# Designing a minibinder for a bacterial flavodoxin domain-containing protein

Target sequence: MKTLITYCTTHGCTEKTATELKQFLGGEVLLINLKKEAVNDLSSFDRIIVGGSIHAGQIQKKVKEFCNDHLETLKNKELGLFICCMEEGEKAEIQLHDAFPEGLLLSAKATACLGGEFDFNKMNFFQKLIVKKVSKVENSVSHLNHDAIKRFSQQMNQIFNPFMFFV

Starting binder: GEEARAAGRKRAAEIERQGKEVIRQYKEDGLPRAEAERRFDDLLNQIIALFNNGLITLEEESDVYEALMDAA

Structure prediction before any mutation:
């Protein structure tokens, strides 16, 4: 099985998440940061996982563009969708559903909110100003949900659906 | 209206350009950090005000933040 994980990050959480997912998924897994690299051809991948971070309530533009540019192809792949965000519970679910086209959400094998992280040690002074103003966070914080990352990868690895049995 | 929203998008693009210029001046022209901080914070407040006044969408606001994160 050949898997593509696309993500979008300058400084962090989504790259850590994508790396951890790769360790759980098995098979050939290619990681592409959409900030650094375009993906021209999806035809060689059996499975595609698309992830991004939420900034000011919105998934990053590069992720939105990727989803829109490849909408029909992604709907026909074994698809996973995730976000990294600081919100929890119902608010995180709203951000997940706002981040991706409805058609992808409906066709995805797994979707998840995997938590969030701001590591100010990896940011310069301007980047810290932006994050503090937008996210109202004063210090580095990690709410990465490693159990959710593991559960998401287990869902992606399932070969068949469970079924109910009866007499 | 549509004219107000177009003016809002135009102002947002100018704020983005000015933010990139503050970054460049700090990195290349010796602009003191305290002055760079003050100017950059003011620009961030201006983009927030455009959103709060309905002149740009949340997505348009987020695009400015992403561009400035990348330029920084």
């Amino acid at each position: 099985m050949k898997t593509l994980i696309t993500y979008c990050t300058t400084h962090g959480c989504t790259e850590k998440t994508a790396t951890e997912l790769k360790q759980f998924l098995g098979g050939e897994v290619l990681l592409i940061n959409l900030k650094k690299e375009a993906v021209n051809d999806l035809s060689s991948f059996d499975r595609i996982i698309v992830g991004g971070s939420i900034h000011a309530g919105q998934i990053q533009k590069k992720v939105k563009e990727f989803c829109n540019d490849h909408l029909e192809t992604l709907k026909n792949k074994e698809l996973g969708l995730f976000i990294c965000c600081m919100e929890e519970g119902e608010k995180a679910e709203i951000q997940l559903h706002d981040a991706f086209p409805e058609g992808l959400l409906l066709s995805a094998k797994a979707t998840a909110c995997l938590g969030g992280e701001f590591d100010f040690n990896k940011m310069n002074f301007f980047q810290k100003l932006i994050v503090k103003k937008v996210s109202k966070v004063e210090n580095s914080v990690s709410h990465l949900n490693h159990d959710a990352i593991k559960r998401f990868s287990q869902q992606m690895n399932q070969i068949f659906n469970p079924f109910m049995f009866f007499v | 209206g549509e004219e107000a929203r177009a003016a809002g998008r135009k102002r947002a693009a100018e704020i983005e350009r000015q933010g990139k210029e503050v970054i460049r001046q700090y990195k290349e022209d010796g602009l003191p950090r305290a002055e760079a901080e003050r100017r950059f914070d003011d620009l961030l407040n201006q983009i927030i005000a455009l959103f709060n006044n309905g002149l740009i969408t949340l997505e348009e606001e987020s695009d400015v933040y992403e561009a400035l994160m990348d330029a920084a």

The structures and binding effects described here are all predicted by computation, and none has been measured in a laboratory.

## The acidic residues of helices 2 and 3

Let's begin with two substitutions on the binder's third helix, Glu66 to Tyr and Asp70 to Gln. Both original residues form salt bridges with target Lys35. Glu66 also contacts target Gln60 and the Lys61 backbone, while Asp70 hydrogen-bonds to target Thr10.

The pair is predicted to destabilize the complex greatly. Tyr66 rests against target His55, but Gln70 finds no lasting partner, and binder Ser62 loses its contacts too. Removing both charges facing the lysine is a likely cause.

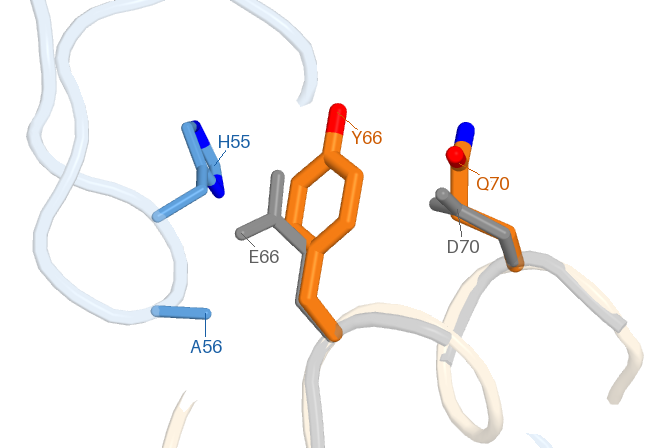
Glu66 to Tyr and Asp70 to Gln near target His55 and Ala56, with old side chains gray, new ones orange and target residues blue. The close-ups each come from a single predicted structure, whose polar contacts are dashed; the discussion ignores those that don't recur across predictions.

Next come Glu37 to Asp and Asp70 to Pro. Glu37 lies against target Phe125 and Leu129, and Asp70 has the partners we just met. The prediction is a less stable complex. The shorter Asp37 reaches only Phe125, and Pro70 merely grazes target Lys35. Proline lacks both a charge and a backbone amide hydrogen, so it may suit this helix poorly, though either substitution could contribute.

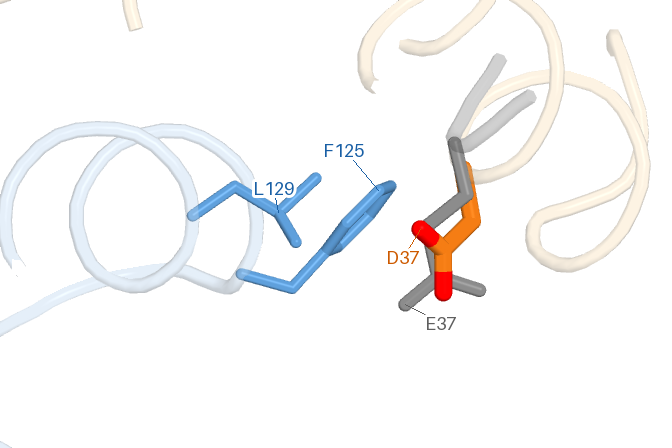
Glu37 to Asp, with target Phe125 and Leu129.

Now take Asp41 to Ser, on helix 2, where the aspartate forms a salt bridge with target Lys133. Predicted stability hardly moves. Serine only brushes target Leu129 and Lys133, so the bridge appears dispensable, perhaps because water competes well for these charges.

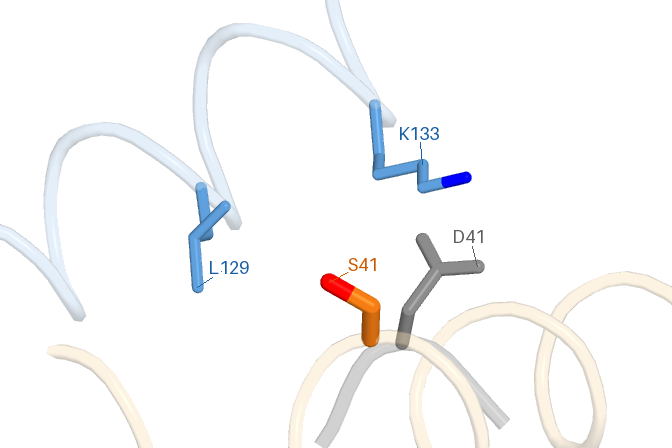
Asp41 to Ser, with target Leu129 and Lys133.

## Facing the target's His55 loop and Lys133 helix

Our next trial changes binder Leu58 to Gln. The leucine, on helix 3, makes only glancing contact with target Ala56 and Gln58. This substitution is predicted to stabilize the complex, and it joins the parent sequence, the best design so far.

The new glutamine packs against target Ala56 and hydrogen-bonds to its backbone, while binder Glu59 gains contact with target Gln58. A loop can leave backbone groups available, and an amide can probably use them where leucine cannot.

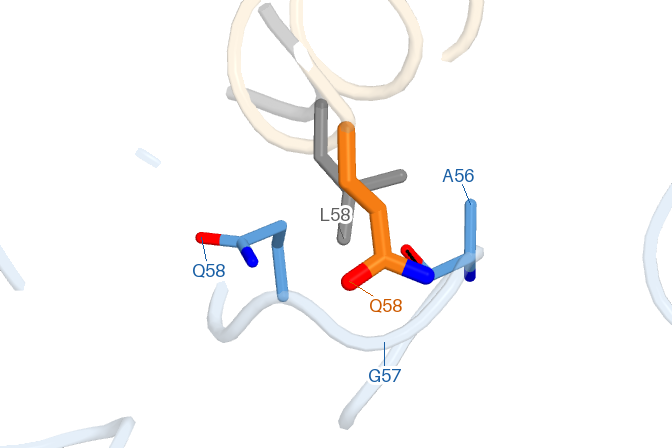
Binder Leu58 to Gln, with target Ala56, Gly57 and Gln58.

On that parent we try Leu44 to Ile and Ser62 to Leu. Leu44 sits against target Leu129, Ile130 and Lys133. Ser62 hydrogen-bonds to the backbone of target His55 and touches target Gln58.

Together they are predicted to destabilize the complex. Ile44 keeps the same partners. Leu62 lies along the loop but cannot make serine's hydrogen bond, and binder Glu59 and Tyr65 lose contacts. I suspect position 62, although the trial cannot separate the two.

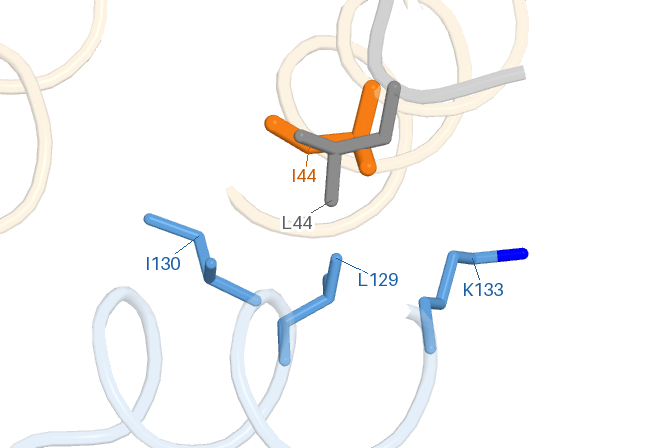
Leu44 to Ile, with target Leu129, Ile130 and Lys133.

What about Asp41 to Ser together with Asn45 to Asp? Both original residues engage target Lys133, through a salt bridge and a hydrogen bond respectively. The complex is predicted to be about as stable as before. Ser41 nearly lets go and Asp45 takes over the bridge, so the charge has simply moved one helical turn.

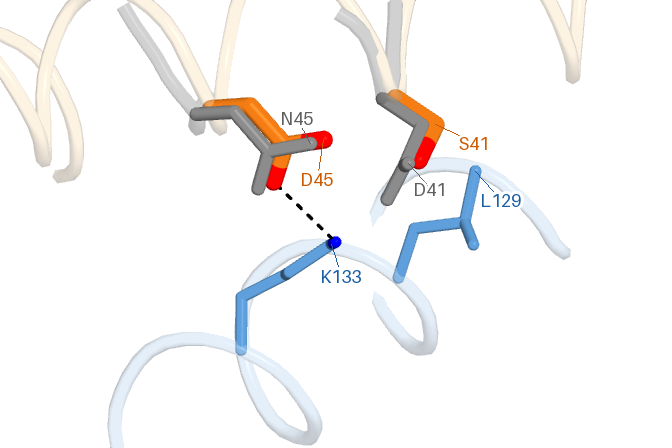
Asp41 to Ser and Asn45 to Asp, with target Leu129 and Lys133.

Now we combine Ile23 to Met with Glu66 to Tyr. Ile23, on helix 1, touches target Phe126, and in this parent Glu66 contacts target Gln60 and the Lys61 backbone. No appreciable change in stability is predicted.

Met23 stays on Phe126, while Tyr66 packs into the target loop and hydrogen-bonds to the backbone of Ser53, His55 and Gln58. Those bonds bring no net gain. Still, tyrosine is tolerated here, which hints that losing Asp70 mattered in the first trial.

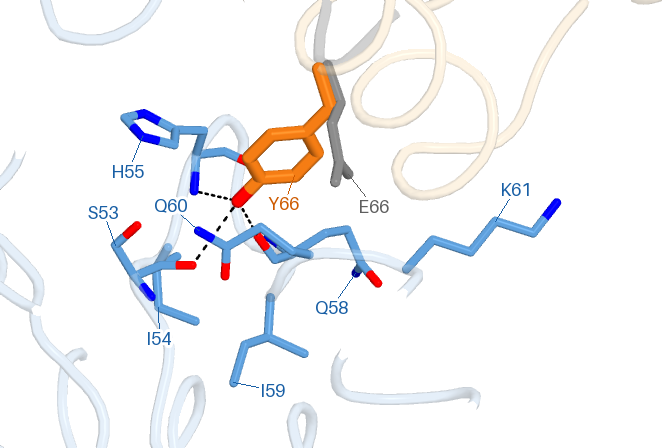
Glu66 to Tyr, with the target loop from Ser53 to Lys61.

## Around target Phe125, Phe126 and Val134

Consider Tyr26 to Ile with Leu68 to Lys. Tyr26 lies against both target Phe125 and Phe126, whereas Leu68 scarcely reaches target Ile130. Here the complex is predicted to be strongly destabilized.

Ile26 retains only Phe126, and Lys68 remains marginal. A branched side chain may be unable to span two phenylalanines as a ring does. Putting a charge near hydrophobic Ile130 could also be costly.

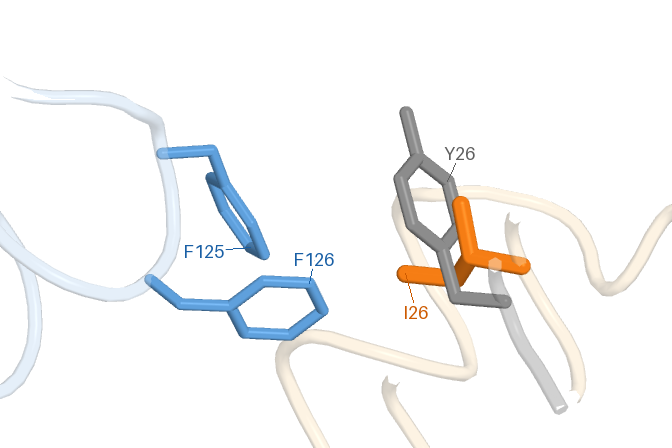
Tyr26 to Ile, with target Phe125 and Phe126.

Then we have Phe40 to Tyr and Leu44 to Phe. Both original residues contact target Leu129 and Ile130, with Phe40 also reaching Phe126 and Leu44 reaching Lys133. The predicted effect is neutral. Tyr40 keeps its partners, Phe44 loses Leu129, and the salt bridge from binder Asp41 disappears. This patch seems to accept larger rings without rewarding them.

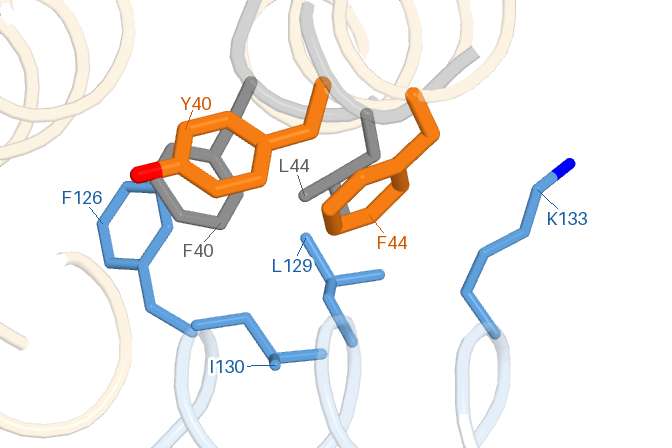
Phe40 to Tyr and Leu44 to Phe, with target Phe126, Leu129, Ile130 and Lys133.

The next trial pairs Tyr26 to His with Glu61 to Tyr. Tyr26 spans the two target phenylalanines, and binder Glu61, on helix 3, has no persistent target contact. These substitutions are predicted to stabilize the complex, and both enter the parent sequence.

His26 still touches both phenylalanines, while Tyr61 now packs against target Ala56 and Val134. Nearby, binder Asp63 gains a salt bridge to target Lys61, and binder Tyr65 and Glu66 engage target His55, although binder Gln58 and Glu59 give up some contacts. The added hydrophobic packing is a plausible explanation, but two residues have changed.

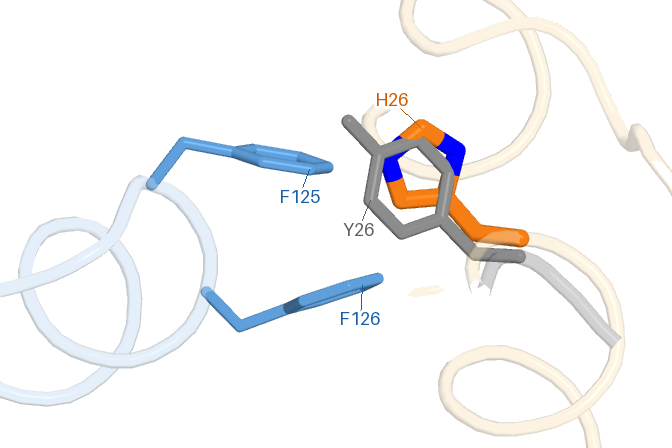
Tyr26 to His, with target Phe125 and Phe126.

Now we change only binder Tyr61 to Met, replacing the ring that touches target Ala56 and Val134. A loss of stability is predicted. Methionine holds neither contact, and binder Gln58 and Tyr65 lose some of their packing on the loop. So being hydrophobic seems insufficient here; a broad, rigid ring probably spans the gap better.

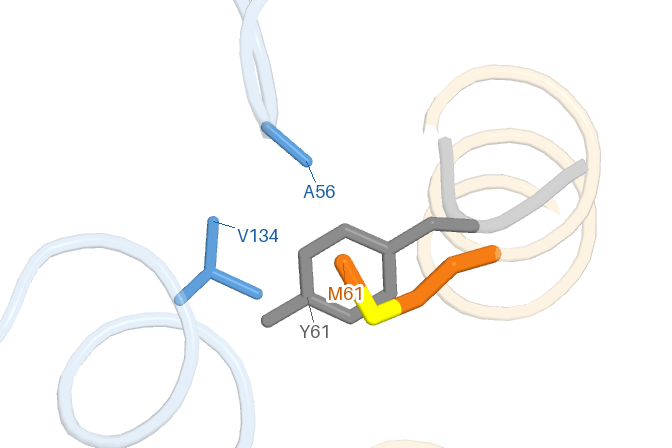
Binder Tyr61 to Met, with target Ala56 and Val134.

We return to helix 2 for Leu44 to Trp, where leucine contacts target Leu129, Ile130 and Lys133. The substitution is predicted to leave stability essentially unchanged. Tryptophan keeps all three and adds target Val134, but binder Glu66 loses its bridge to target Lys35 and binder Met69 slips off target Val131. The gains and losses may cancel.

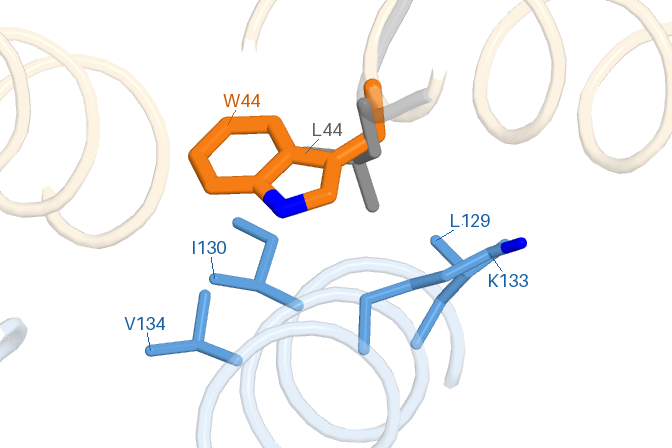
Leu44 to Trp, with target Leu129, Ile130, Lys133 and Val134.

## Between the target's loop and helix

Next are Asn52 to Arg and Tyr65 to Leu. Asn52 has no steady partner on the target. Tyr65 touches His55 and Ala56 on the target's loop and Ile130 and Val134 on its helix.

This combination is predicted to destabilize the complex. Arg52 finds no partner either, and Leu65 keeps only Val134, while binder Tyr61, Asp63 and Glu66 each lose a contact. The likeliest reading is that leucine is too small to join the two surfaces, though an effect of the arginine cannot be excluded.

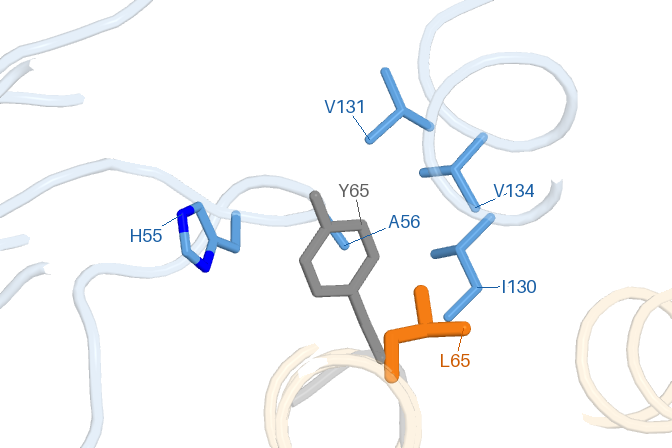
Tyr65 to Leu, with target His55, Ala56, Ile130, Val131 and Val134.

Now try Asp41 to Ile and Ser62 to Trp. These replace the salt bridge to target Lys133 and the small residue bonded to the target His55 backbone. The predicted destabilization is large.

Ile41 settles against target Leu129, and Trp62 against target His55 and Gln60. Serine's hydrogen bond is gone, and binder Tyr61, Tyr65 and Glu66 lose contacts, despite some gains nearby. Since losing the Asp41 bridge was tolerated earlier, crowding at position 62 is the stronger suspect. That would fit the Leu62 trial too, but neither isolates it.

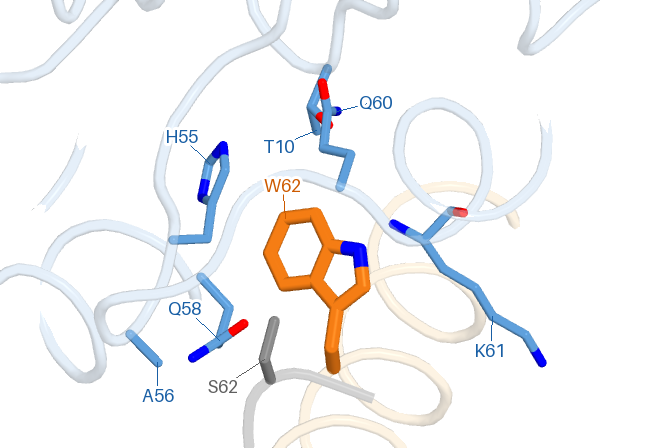
Ser62 to Trp, with target Thr10, His55, Ala56, Gln58, Gln60 and Lys61.

## Beside target Leu129 and Ile130

Here we change Glu37 to Tyr. In this parent, the glutamate touches only target Phe125. Stability is predicted to stay much the same. Tyrosine adds contact with target Leu129, and the contacts alone do not explain why that brings no benefit.

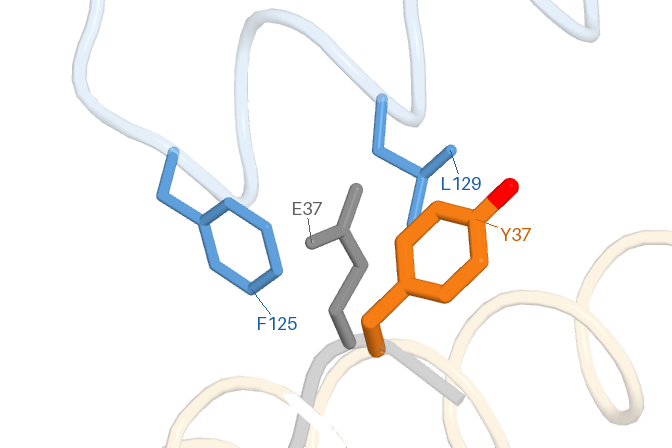
Glu37 to Tyr, with target Phe125 and Leu129.

Then comes Leu68 to Phe, where leucine only skims target Ile130. The prediction shows no meaningful difference. The ring now packs against Ile130, while binder Glu37 loses target Phe125, so this may just exchange one contact for another.

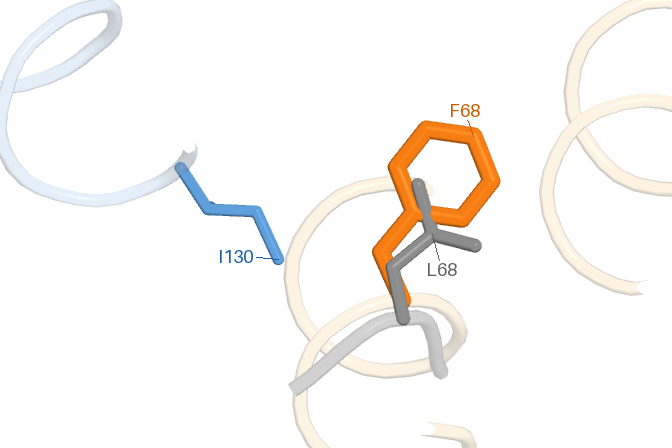
Leu68 to Phe, with target Ile130.

## What this target wants

The best design carries Tyr26 to His, Leu58 to Gln and Glu61 to Tyr. It is predicted to form a much more stable complex than the starting binder, with a confidently modelled interface.

Final binder: GEEARAAGRKRAAEIERQGKEVIRQHKEDGLPRAEAERRFDDLLNQIIALFNNGLITQEEYSDVYEALMDAA

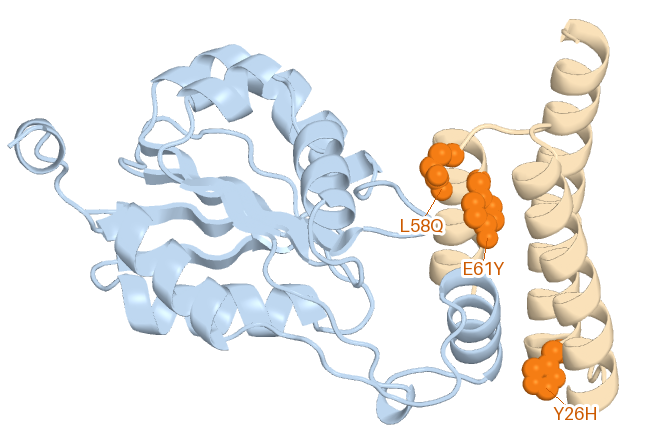
The whole final complex, with the target pale blue, the binder pale orange and the substituted side chains as orange spheres.

So what do the predictions favor? They favor covering the target's hydrophobic helix, from Phe125 to Val134. On the binder, that means a ring at position 26 and nonpolar packing from positions 23, 40, 44 and 69. Tyrosines at binder positions 61 and 65 link that helix to the His55 loop.

Against the loop itself, they favor side chains that hydrogen-bond to the backbone: glutamine at binder position 58 and a small serine at 62. Binder Asp70 facing target Lys35 looks worth keeping, whereas the salt bridge from binder Asp41 appears optional.

The predictions argue against methionine at binder position 61. With less certainty, because these came in pairs, they also discourage bulk at 62, aliphatic residues at 26 or 65, lysine at 68 and removing the charge at 70. Larger rings at 37, 44 and 68 add local contacts but bring no predicted gain in stability.